Substitutions in an antibody Fv directed at a Haladaptatus thioredoxin family protein

A tryptophan immediately before a cysteine-glycine-proline-cysteine motif was the most distinctive residue of the site on the target, a thioredoxin family protein from an unclassified Haladaptatus. The binder was an antibody Fv. All structures and changes in binding described here came from computation, and none was observed in an experiment.

Target sequence: MTVTLKDFYADWCGPCKTQDPILDELEEDWGDVSFEKVNVDEEQDIANEYQVRSLPTLIIENDDGVVERFVGVTQREDIEAALEKASA

Starting design: VH: EVQLVQSGPEVKKPGASIKVSCRASGYTSTSFAMTWVRQAPGQGLEWMGWIIIKSGFSNSAQKFQGRVTMTTDTSTSTAYMEVRSLRSDDTAVYYCARQDYDDDDGFYFDYWGQGTLVTVSS VL: DIVMTQSPLSLPVTLGQPASISCRSSRGLLLGDGGDFLNWFQQRPGQSPRRLIHNGSNRASGVPDRFSGSGSRTDFTLKISRVEAEDVGVYYCMQGLYEPYTFGQGTKVEIK

Co-folded model of the target and the binder:
Amino acid sequence: MTVTLKDFYADWCGPCKTQDPILDELEEDWGDVSFEKVNVDEEQDIANEYQVRSLPTLIIENDDGVVERFVGVTQREDIEAALEKASA
Amino acid sequence: EVQLVQSGPEVKKPGASIKVSCRASGYTSTSFAMTWVRQAPGQGLEWMGWIIIKSGFSNSAQKFQGRVTMTTDTSTSTAYMEVRSLRSDDTAVYYCARQDYDDDDGFYFDYWGQGTLVTVSS
Amino acid sequence: DIVMTQSPLSLPVTLGQPASISCRSSRGLLLGDGGDFLNWFQQRPGQSPRRLIHNGSNRASGVPDRFSGSGSRTDFTLKISRVEAEDVGVYYCMQGLYEPYTFGQGTKVEIK
């Protein structure tokens, strides 16, 4: 089961910067999860595909599709619960 | 020096639409979002949403979805905000503001347009 | 939506005296070691808003040091240590953490 966390962000987005250290710590602990950053200034087609409207938005998906979507800065505990769900 | 120049004041009747423009000039940053904020007479400030001039990617507050459209003209560095089906409570000064982030200074709105008064009256 | 509540809404002050404006958010704004995402704007009569303070306590460039911001989580304060005539206007707090970004009702500062 391939698990990916997509982090939709922009350089002008202040709350996105607060999300970054949370994701950096998770990436250290969740080595089997692919952490991808999607800059909406440059990759608007991907943002539109996932219907991202607010920043930051986190999308956790596996081989079966989207497992969880978080709008706004999201705490570690909620992200970990979604990663466990996607890995199961 | 960055300047945000908005279109002039307008008087509209209920049911009409209004399109406010905000032209950005000058160069200070590699990326930013253009944010729209309105202020009804004698009232406070209300965030409406943002748009990326380069791509046209945008988001508006839920309250305005369905009535507000944000667009851009990249060749003139201009953002547009259209409000349809105007009501008397849409009377306000509409501001554009540049939203930016700096690693040292954090999140902020650093430049504001002069405002566009839109009056909706029968 | 996060509700930002300012107090007082009207603040008559004497020149040279301190002034203090309170802002309370309906939800905590601090995440980890990051900033508070609490902003303060000044709007002088007939003018557009101007950024004063961001991230709770960081003064914008060109803002006099008589302005200071403090507080955390839900309770924030803007202080003017010695009010000057040019400080007349309306002051707004804003949270910039969760969309929709929301402003307080504003505090009108006047010289009495």
């Amino acid at each position: 089961m391939t698990v990916t966390l997509k982090d939709f962000y922009a350089d002008w987005c202040g709350p996105c910067k607060t999300q970054d250290p949370i994701l950096d710590e998770l990436e250290e602990d969740w080595g089997d999860v692919s952490f991808e950053k999607v800059n909406v200034d440059e990759e608007q087609d991907i943002a539109n595909e996932y219907q991202v409207r607010s920043l930051p938005t986190l999308i956790i998906e596996n081989d079966d599709g989207v497992v969880e979507r978080f709008v706004g800065v999201t705490q570690r505990e909620d992200i970990e619960a979604a990663l466990e769900k996607a890995s199961a | 020096e960055v300047q945000l120049v908005q279109s002039g004041p307008e008087v509209k009747k209920p049911g009409a639409s209004i399109k406010v423009s905000c032209r950005a000039s000058g160069y200070t940053s590699t990326s930013f979002a253009m944010t729209w904020v309105r202020q009804a007479p004698g009232q406070g400030l209300e965030w409406m949403g943002w748009i990326i001039i380069k791509s046209g990617f945008s988001n508006s507050a839920q309250k305005f979805q369905g009535r507000v459209t944000m667009t851009t003209d990249t060749s003139t560095s201009t953002a547009y905000m259209e409000v349809r089906s105007l009501r008397s409570d849409d009377t306000a000064v509409y501001y554009c503001a540049r939203q930016d982030y700096d690693d040292d200074d954090g999140f902020y709105f650093d430049y504001w347009g002069q405002g566009t008064l839109v009056t909706v009256s029968s | 939506d996060i509700v930002m509540t300012q107090s007082p809404l009207s603040l008559p002050v004497t020149l040279g005296q301190p002034a203090s404006i309170s802002c309370r958010s309906s939800r905590g704004l601090l995440l980890g070691d990051g900033g508070d995402f609490l902003n303060w704007f000044q709007q002088r009569p007939g003018q557009s808003p101007r950024r004063l303070i961001h991230n709770g306590s960081n003064r914008a460039s060109g803002v006099p040091d008589r302005f200071s911001g403090s507080g955390s989580r839900t309770d924030f304060t803007l202080k003017i240590s010695r009010v000057e005539a040019e400080d007349v206007g309306v002051y707004y707090c804003m949270q910039g953490l969760y969309e929709p970004y929301t402003f307080g009702q504003g505090t009108k500062v006047e010289i009495k």

Binder residues carry the prefix H: for the heavy chain or L: for the light chain, and target residues carry none. Numbering is sequential along each chain and follows no antibody scheme. In the starting model, target W12 lay among H:A33, H:W50, H:I52, H:Q99 and H:Y101. CDR-H2 also reached V40, D41, Q44 and R53, while the light chain covered G14, P15, T18, S54, G72 and V73. Each variant was made from, and compared with, the best design so far, initially the starting design.

Variant 1 combined L:L31I in CDR-L1 with L:L97W in CDR-L3 and was predicted to be harmful to binding. L:L31 had rested against T18 and V73, and L:L97 against P15. An earlier branch point or a much larger ring may have fitted these small side chains poorly, but the variant could not be placed reliably on the target. It was not kept.

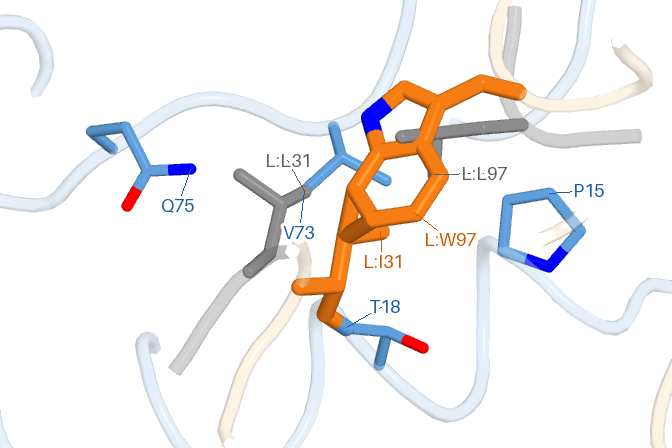
L:L31I and L:L97W are shown near P15, T18, V73 and Q75, with old side chains in gray, new ones in orange and target residues in blue. These views use one predicted model apiece and draw its polar contacts as dashes; some don't hold up in repeat predictions, and the text doesn't count them.

Variant 2, carrying H:A33L in CDR-H1 and L:F37Y in CDR-L1, was predicted to be very harmful and was discarded. The alanine methyl had touched W12, and the phenylalanine had covered G14, P15 and T18. Both substitutions added bulk, so crowding was plausible, although no dependable structure showed whether either caused it.

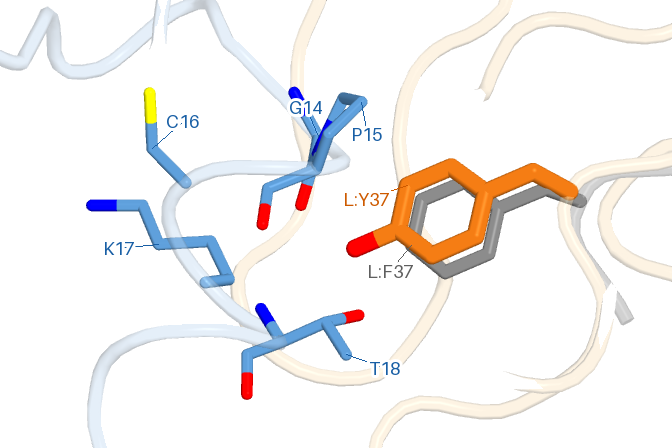
L:F37Y is overlaid on the earlier pose beside G14, P15 and T18.

In variant 3, H:F32Q in CDR-H1 and H:I52F in CDR-H2 were together predicted to be strongly harmful, and neither was retained. H:F32 had only grazed W12, whereas H:I52 had fitted against both W12 and D41. A phenyl ring may have been too large for that space, though the new contacts remained uncertain.

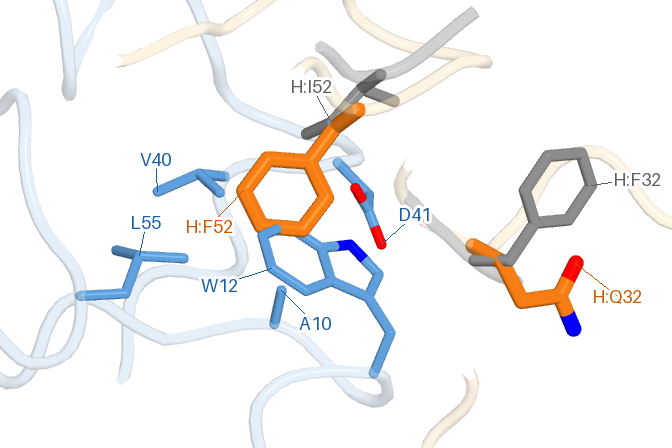
H:I52F and H:F32Q are overlaid on the earlier pose near W12, V40 and D41.

Variant 4 introduced H:Y101M in CDR-H3 along with L:L31T and L:Y98A, a set that was predicted to be harmful and was dropped. H:Y101 had contacted W12, G14 and K17, L:L31 had met T18 and V73, and L:Y98 had lain over G72 and V73. The new arrangement was unresolved, but removing aromatic rings and shortening the leucine probably reduced the surface available for packing.

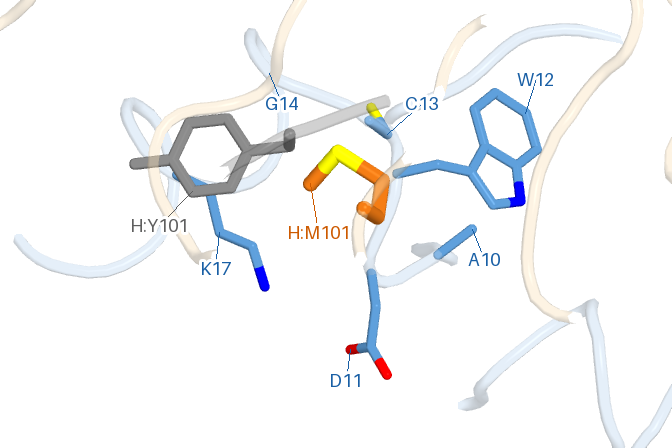
H:Y101M is superimposed on the earlier pose with W12, G14 and K17.

The pairing of H:S55E in CDR-H2 with L:Y98L in CDR-L3, variant 5, was predicted to be highly harmful and was set aside. The serine had sat against Q44, and the tyrosine against G72 and V73. Glutamate may have been repelled by nearby D41 and E42, and leucine lacked the tyrosine's flat face. No trustworthy geometry was available to test either idea.

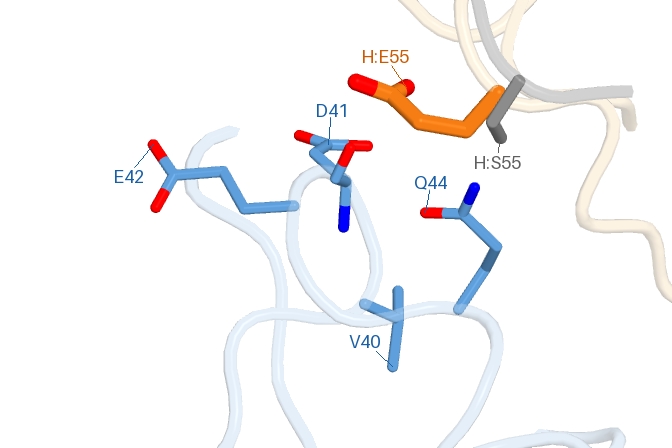
H:S55E is overlaid on the earlier pose near D41, E42 and Q44.

Variant 6 contained H:S31T in CDR-H1 with H:S58R and H:N59D in CDR-H2, and it was predicted to be very harmful. H:S31 had brushed D11, W12 and D41, and H:S58 had just reached R53. H:N59 had leaned on R53 and hydrogen-bonded to its backbone. Aspartate lacks asparagine's donor group, and the added arginine might have repelled R53, but the variant's placement was too uncertain to tell. It was not carried forward.

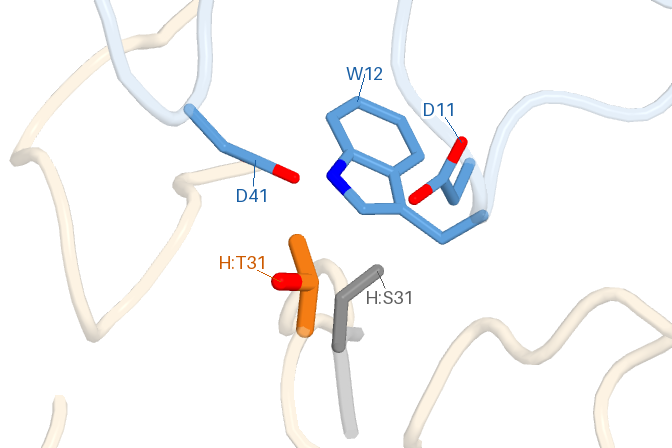
H:S31T is superimposed on the earlier pose beside D11, W12 and D41.

H:W50Q in CDR-H2 and H:F107D in CDR-H3 made up variant 7, which was predicted to be severely harmful and was rejected. H:W50 had spanned W12 and L55, and H:F107 had lain against G14. Although the new contacts could not be assigned, polar side chains probably made poor replacements for broad rings on these largely nonpolar surfaces.

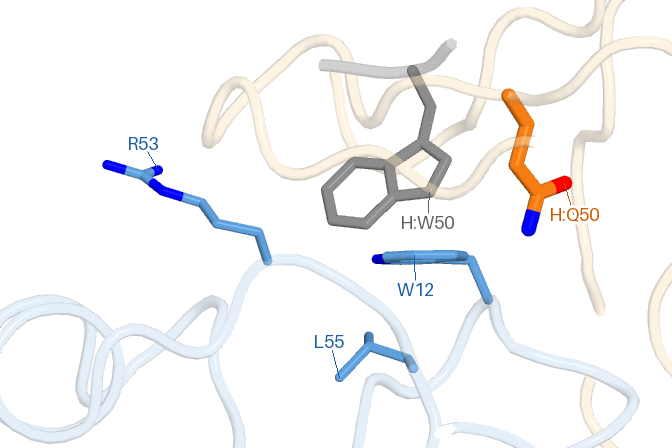
H:W50Q is shown with W12, R53 and L55.

Variant 8 brought together H:F57Y, H:D100N and L:F37I and was predicted to be harmful, so none was kept. H:F57 in CDR-H2 had contacted V40, A47 and N48, while H:D100 in CDR-H3 had scarcely met W12. Isoleucine may have covered G14, P15 and T18 less fully than the ring of L:F37, but the complex was poorly defined and the effects could not be separated.

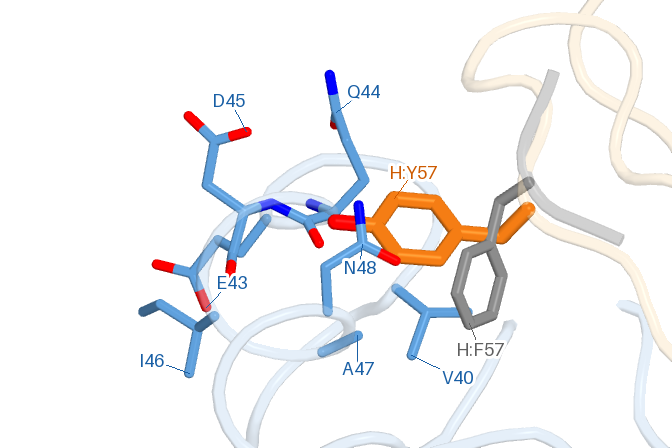
H:F57Y is overlaid on the earlier pose near V40, Q44, A47 and N48.

For variant 9, the combination of H:A33L and H:W50F was predicted to be very harmful and was discarded. Both original residues had bordered W12, with H:W50 also reaching L55. Enlarging one neighbour of W12 while shrinking another apparently did not preserve the fit, though no reliable structure emerged.

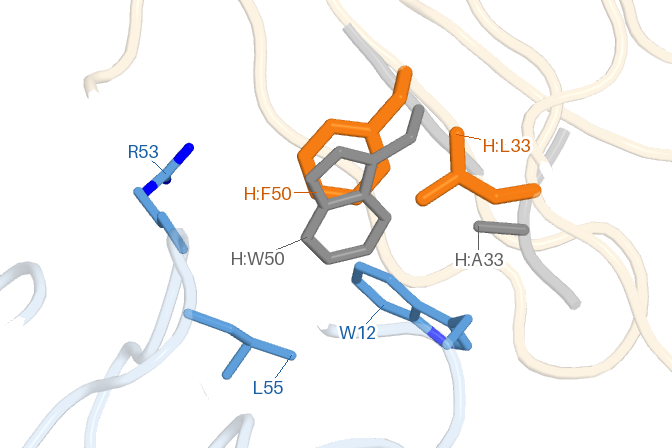
H:W50F and H:A33L are shown near W12, R53 and L55.

Variant 10, with L:F37V in CDR-L1 and L:Y101L in CDR-L3, was predicted to be strongly harmful and was dropped. L:F37 had covered the helical turn bearing G14, P15 and T18, and L:Y101 had lightly touched P15. The shorter, nonaromatic replacements may have left the proline poorly enclosed, but their positions could not be established.

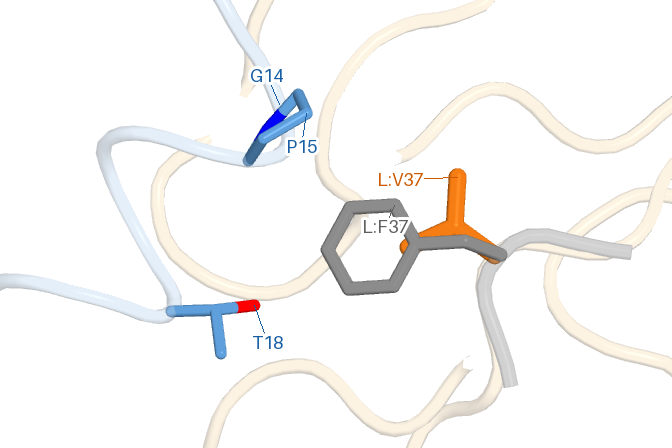
L:F37V is superimposed on the earlier pose with G14, P15 and T18.

In variant 11, H:S31N accompanied L:F37W, and the pair was predicted to be highly harmful. The serine had made only marginal contact with D11, W12 and D41, whereas the phenylalanine had sat directly on G14, P15 and T18. An indole may have been too bulky there, an inference made without a dependable model of the complex. Neither substitution was retained.

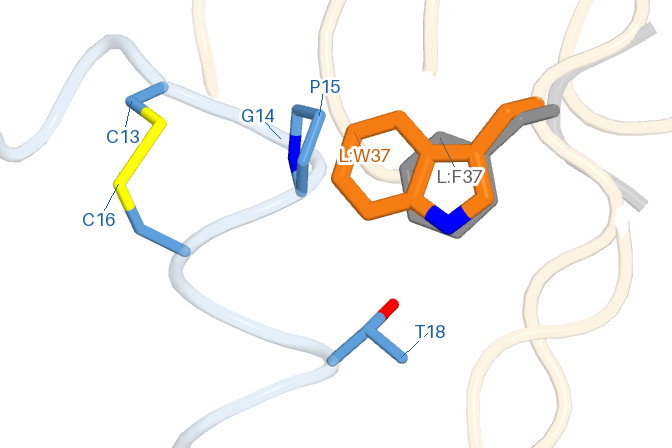
L:F37W is overlaid on the earlier pose beside G14, P15 and T18.

Variant 12 joined H:W50E to L:L97I and was predicted to be very harmful, leaving the best design so far unchanged. Glutamate put a charge where an indole had met W12 and L55, and isoleucine reshaped the side chain next to P15. Loss of the indole seemed the likelier cause, but it was not tested alone and the new contacts were unresolved.

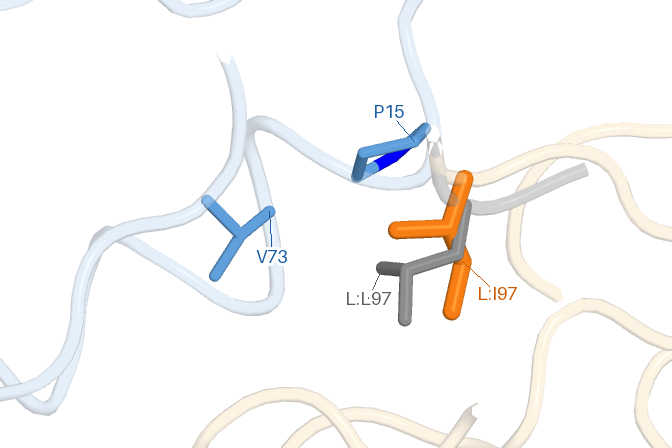
L:L97I is superimposed on the earlier pose near P15 and V73.

H:S55N in CDR-H2 and L:E99D in CDR-L3, forming variant 13, were predicted to be harmless, with binding about the same. Asparagine kept the serine's contact with Q44 and added hydrogen bonding to the backbone of V40 and D41. The shorter aspartate preserved the glutamate's hydrogen bond to S54 but lost its packing there. Gain and loss may have cancelled, or both may have mattered little. The variant was not adopted.

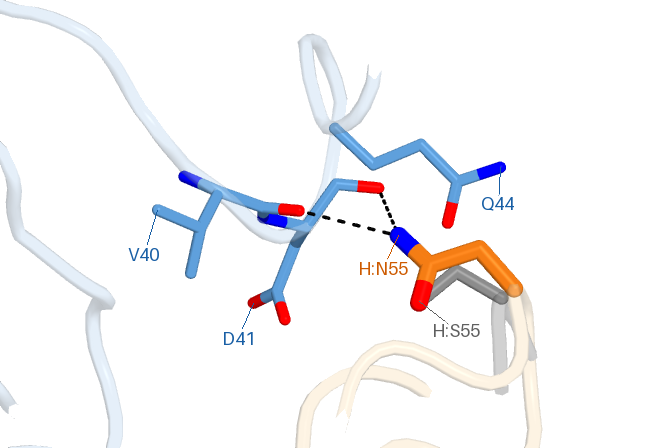
H:S55N is shown with V40, D41 and Q44.

Variant 15 is the label used below for the design that followed variant 14, and variant 14 itself combined H:F57D, H:F107M and L:Y101F, which were predicted to be severely harmful and were not kept. The original rings had contacted V40, A47 and N48 (H:F57), G14 (H:F107) and, faintly, P15 (L:Y101). Aspartate probably suited the nonpolar V40 and A47 poorly, although the variant could not be positioned with confidence.

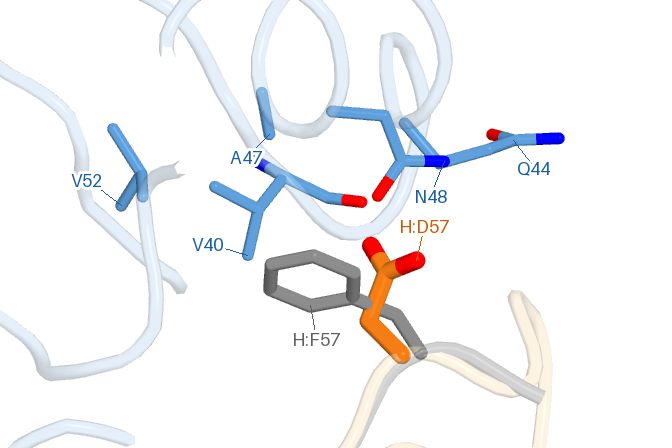
H:F57D is overlaid on the earlier pose near V40, Q44, A47 and N48.

Variant 15, carrying H:I52S in CDR-H2 and L:G35P in CDR-L1, was predicted to be very helpful and became the best design so far. Isoleucine had simply pressed against W12 and D41, whereas serine stayed in contact with W12 and hydrogen-bonded to D41. Nearby H:S55 also gained packing and a hydrogen bond with D41, suggesting that the carboxylate was better served by small hydroxyl-bearing neighbours. The proline grazed T18, where glycine had made no steady contact, and may have stiffened its loop. Meanwhile, H:N59 lost its hydrogen bond to the R53 backbone, and H:Q99 its contact with W12. Both substitutions were carried forward, and neither could be credited alone.

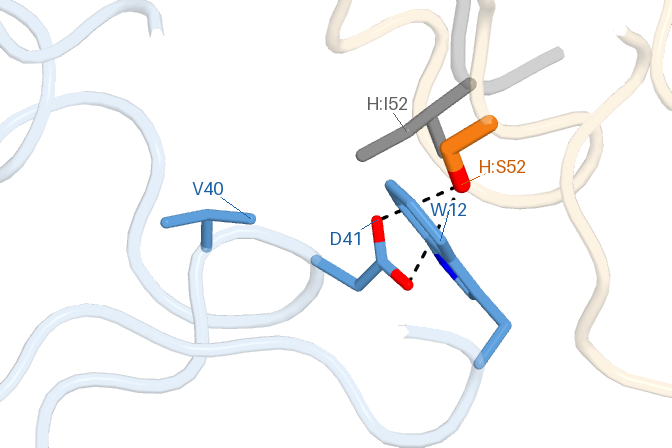
H:I52S is shown beside W12, V40 and D41.

In variant 16, H:F107Y, L:L31V and L:F37Y were together predicted to be helpful, giving a new best design so far. H:Y107 lay on G14 as the phenylalanine had. L:V31 touched T18 and V73, where the leucine in the preceding design had reached only V73. L:Y37 kept the ring contacts with G14, P15 and T18 and added hydrogen bonds to T18 and the G14 backbone. Elsewhere, H:F57 gained contact with R53, L:Y98 hydrogen-bonded to the V73 backbone, and H:Y101 lost contact with G14.

The added hydroxyl of L:Y37 offered a plausible explanation, although its effect was not isolated. The same substitution had been part of variant 2, so that predicted loss may have reflected its partner, H:A33L, or the different background.

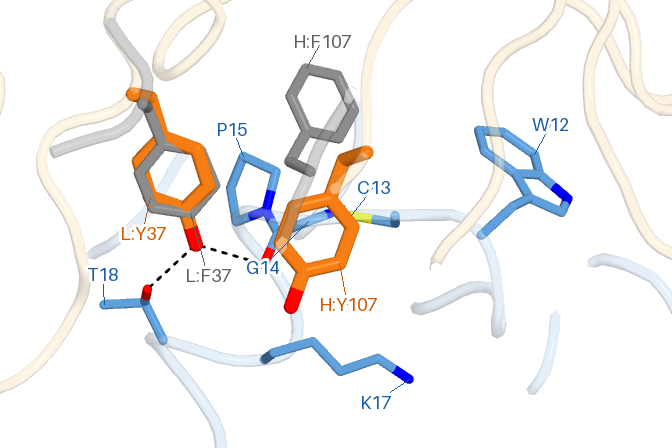
L:F37Y and H:F107Y are shown with W12, G14, P15 and T18.

Variant 17 introduced H:F32L, H:N59K and L:Y98N, a set that was predicted to be strongly harmful and was discarded. Leucine, like phenylalanine, only brushed W12. Lysine still rested on R53 but lacked the hydrogen bond that H:N59 had by then formed with S54, and it brought like charges together. L:N98 hardly reached G72 and V73, giving up the tyrosine's packing and backbone hydrogen bond, and L:L97 lost contact with P15. The losses around S54 and V73 may both have contributed.

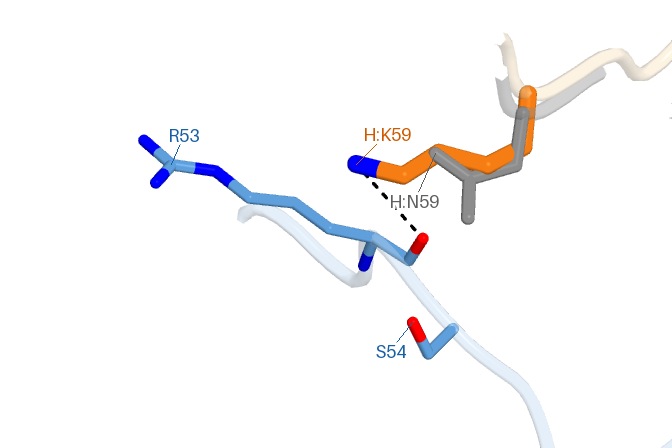
H:N59K is shown next to R53 and S54.

H:F57L and H:D100K, in variant 18, were predicted to be harmful and were not retained. The phenylalanine had stretched across V40, Q44, A47 and R53, but leucine reached only V40. H:K100 remained as peripheral to W12 as the aspartate had been. H:K54 gained contact with D41, while the backbone hydrogen bond between H:S55 and Q44, the bond from H:N59 to S54, and the contact of L:Y98 with G72 disappeared. Reduced coverage by the leucine was a reasonable explanation, though the charge reversal could also have mattered.

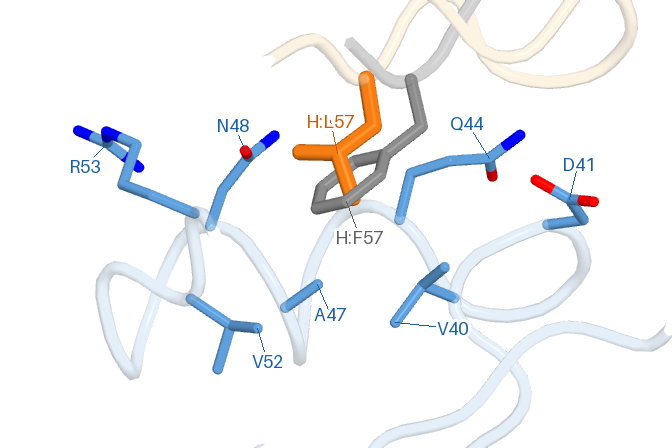
H:F57L is shown among V40, Q44, A47 and R53.

The best design overall was variant 16, which carried H:I52S, H:F107Y, L:L31V, L:G35P and L:F37Y. It was predicted to bind far better than the starting design, and its interface was modelled with confidence.

Final design: VH: EVQLVQSGPEVKKPGASIKVSCRASGYTSTSFAMTWVRQAPGQGLEWMGWISIKSGFSNSAQKFQGRVTMTTDTSTSTAYMEVRSLRSDDTAVYYCARQDYDDDDGYYFDYWGQGTLVTVSS VL: DIVMTQSPLSLPVTLGQPASISCRSSRGLLVGDGPDYLNWFQQRPGQSPRRLIHNGSNRASGVPDRFSGSGSRTDFTLKISRVEAEDVGVYYCMQGLYEPYTFGQGTKVEIK

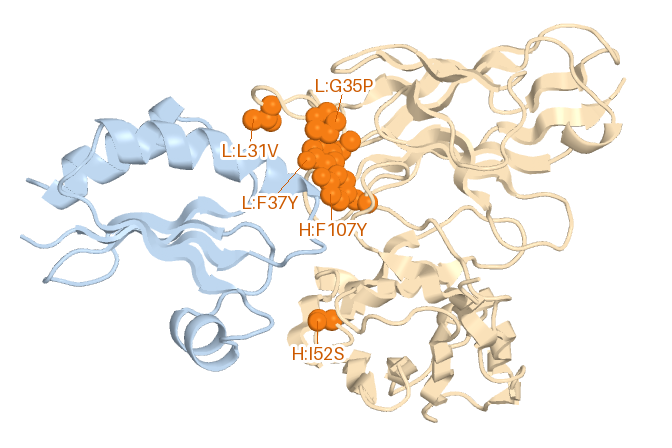
The whole final complex is shown with the target in pale blue, the binder in pale orange and the side chains that differ from the start as orange spheres.

Taken together, the predictions favored a binder that enclosed W12 and supplied hydrogen bonds on either side of it. Because substitutions always came in groups, the preferences at single positions remained inferences. Around W12, the favored arrangement had a small H:A33 and a broad H:W50, with H:Q99 again in contact in the final model. D41 was best matched by small hydrogen-bond donors, H:S52 and H:S55. An aromatic H:F57 covered V40, Q44, A47 and R53, and the polar H:N59 and L:E99 bonded to S54. The helical turn at G14, P15 and T18 suited a ring with a hydroxyl, L:Y37, supported by aromatic H:Y107 and aliphatic L:V31 and L:L97, with L:P35 at the edge. G72 and V73 suited the ring and hydrogen bonding of L:Y98.

The predictions disfavored variants that enlarged H:A33 or H:I52, replaced H:W50, removed the rings of H:F57, H:F107 or L:Y98, or exchanged L:F37 for an aliphatic residue or tryptophan. They also disfavored those that put acidic side chains on nonpolar patches or near D41, or either charge in place of H:N59.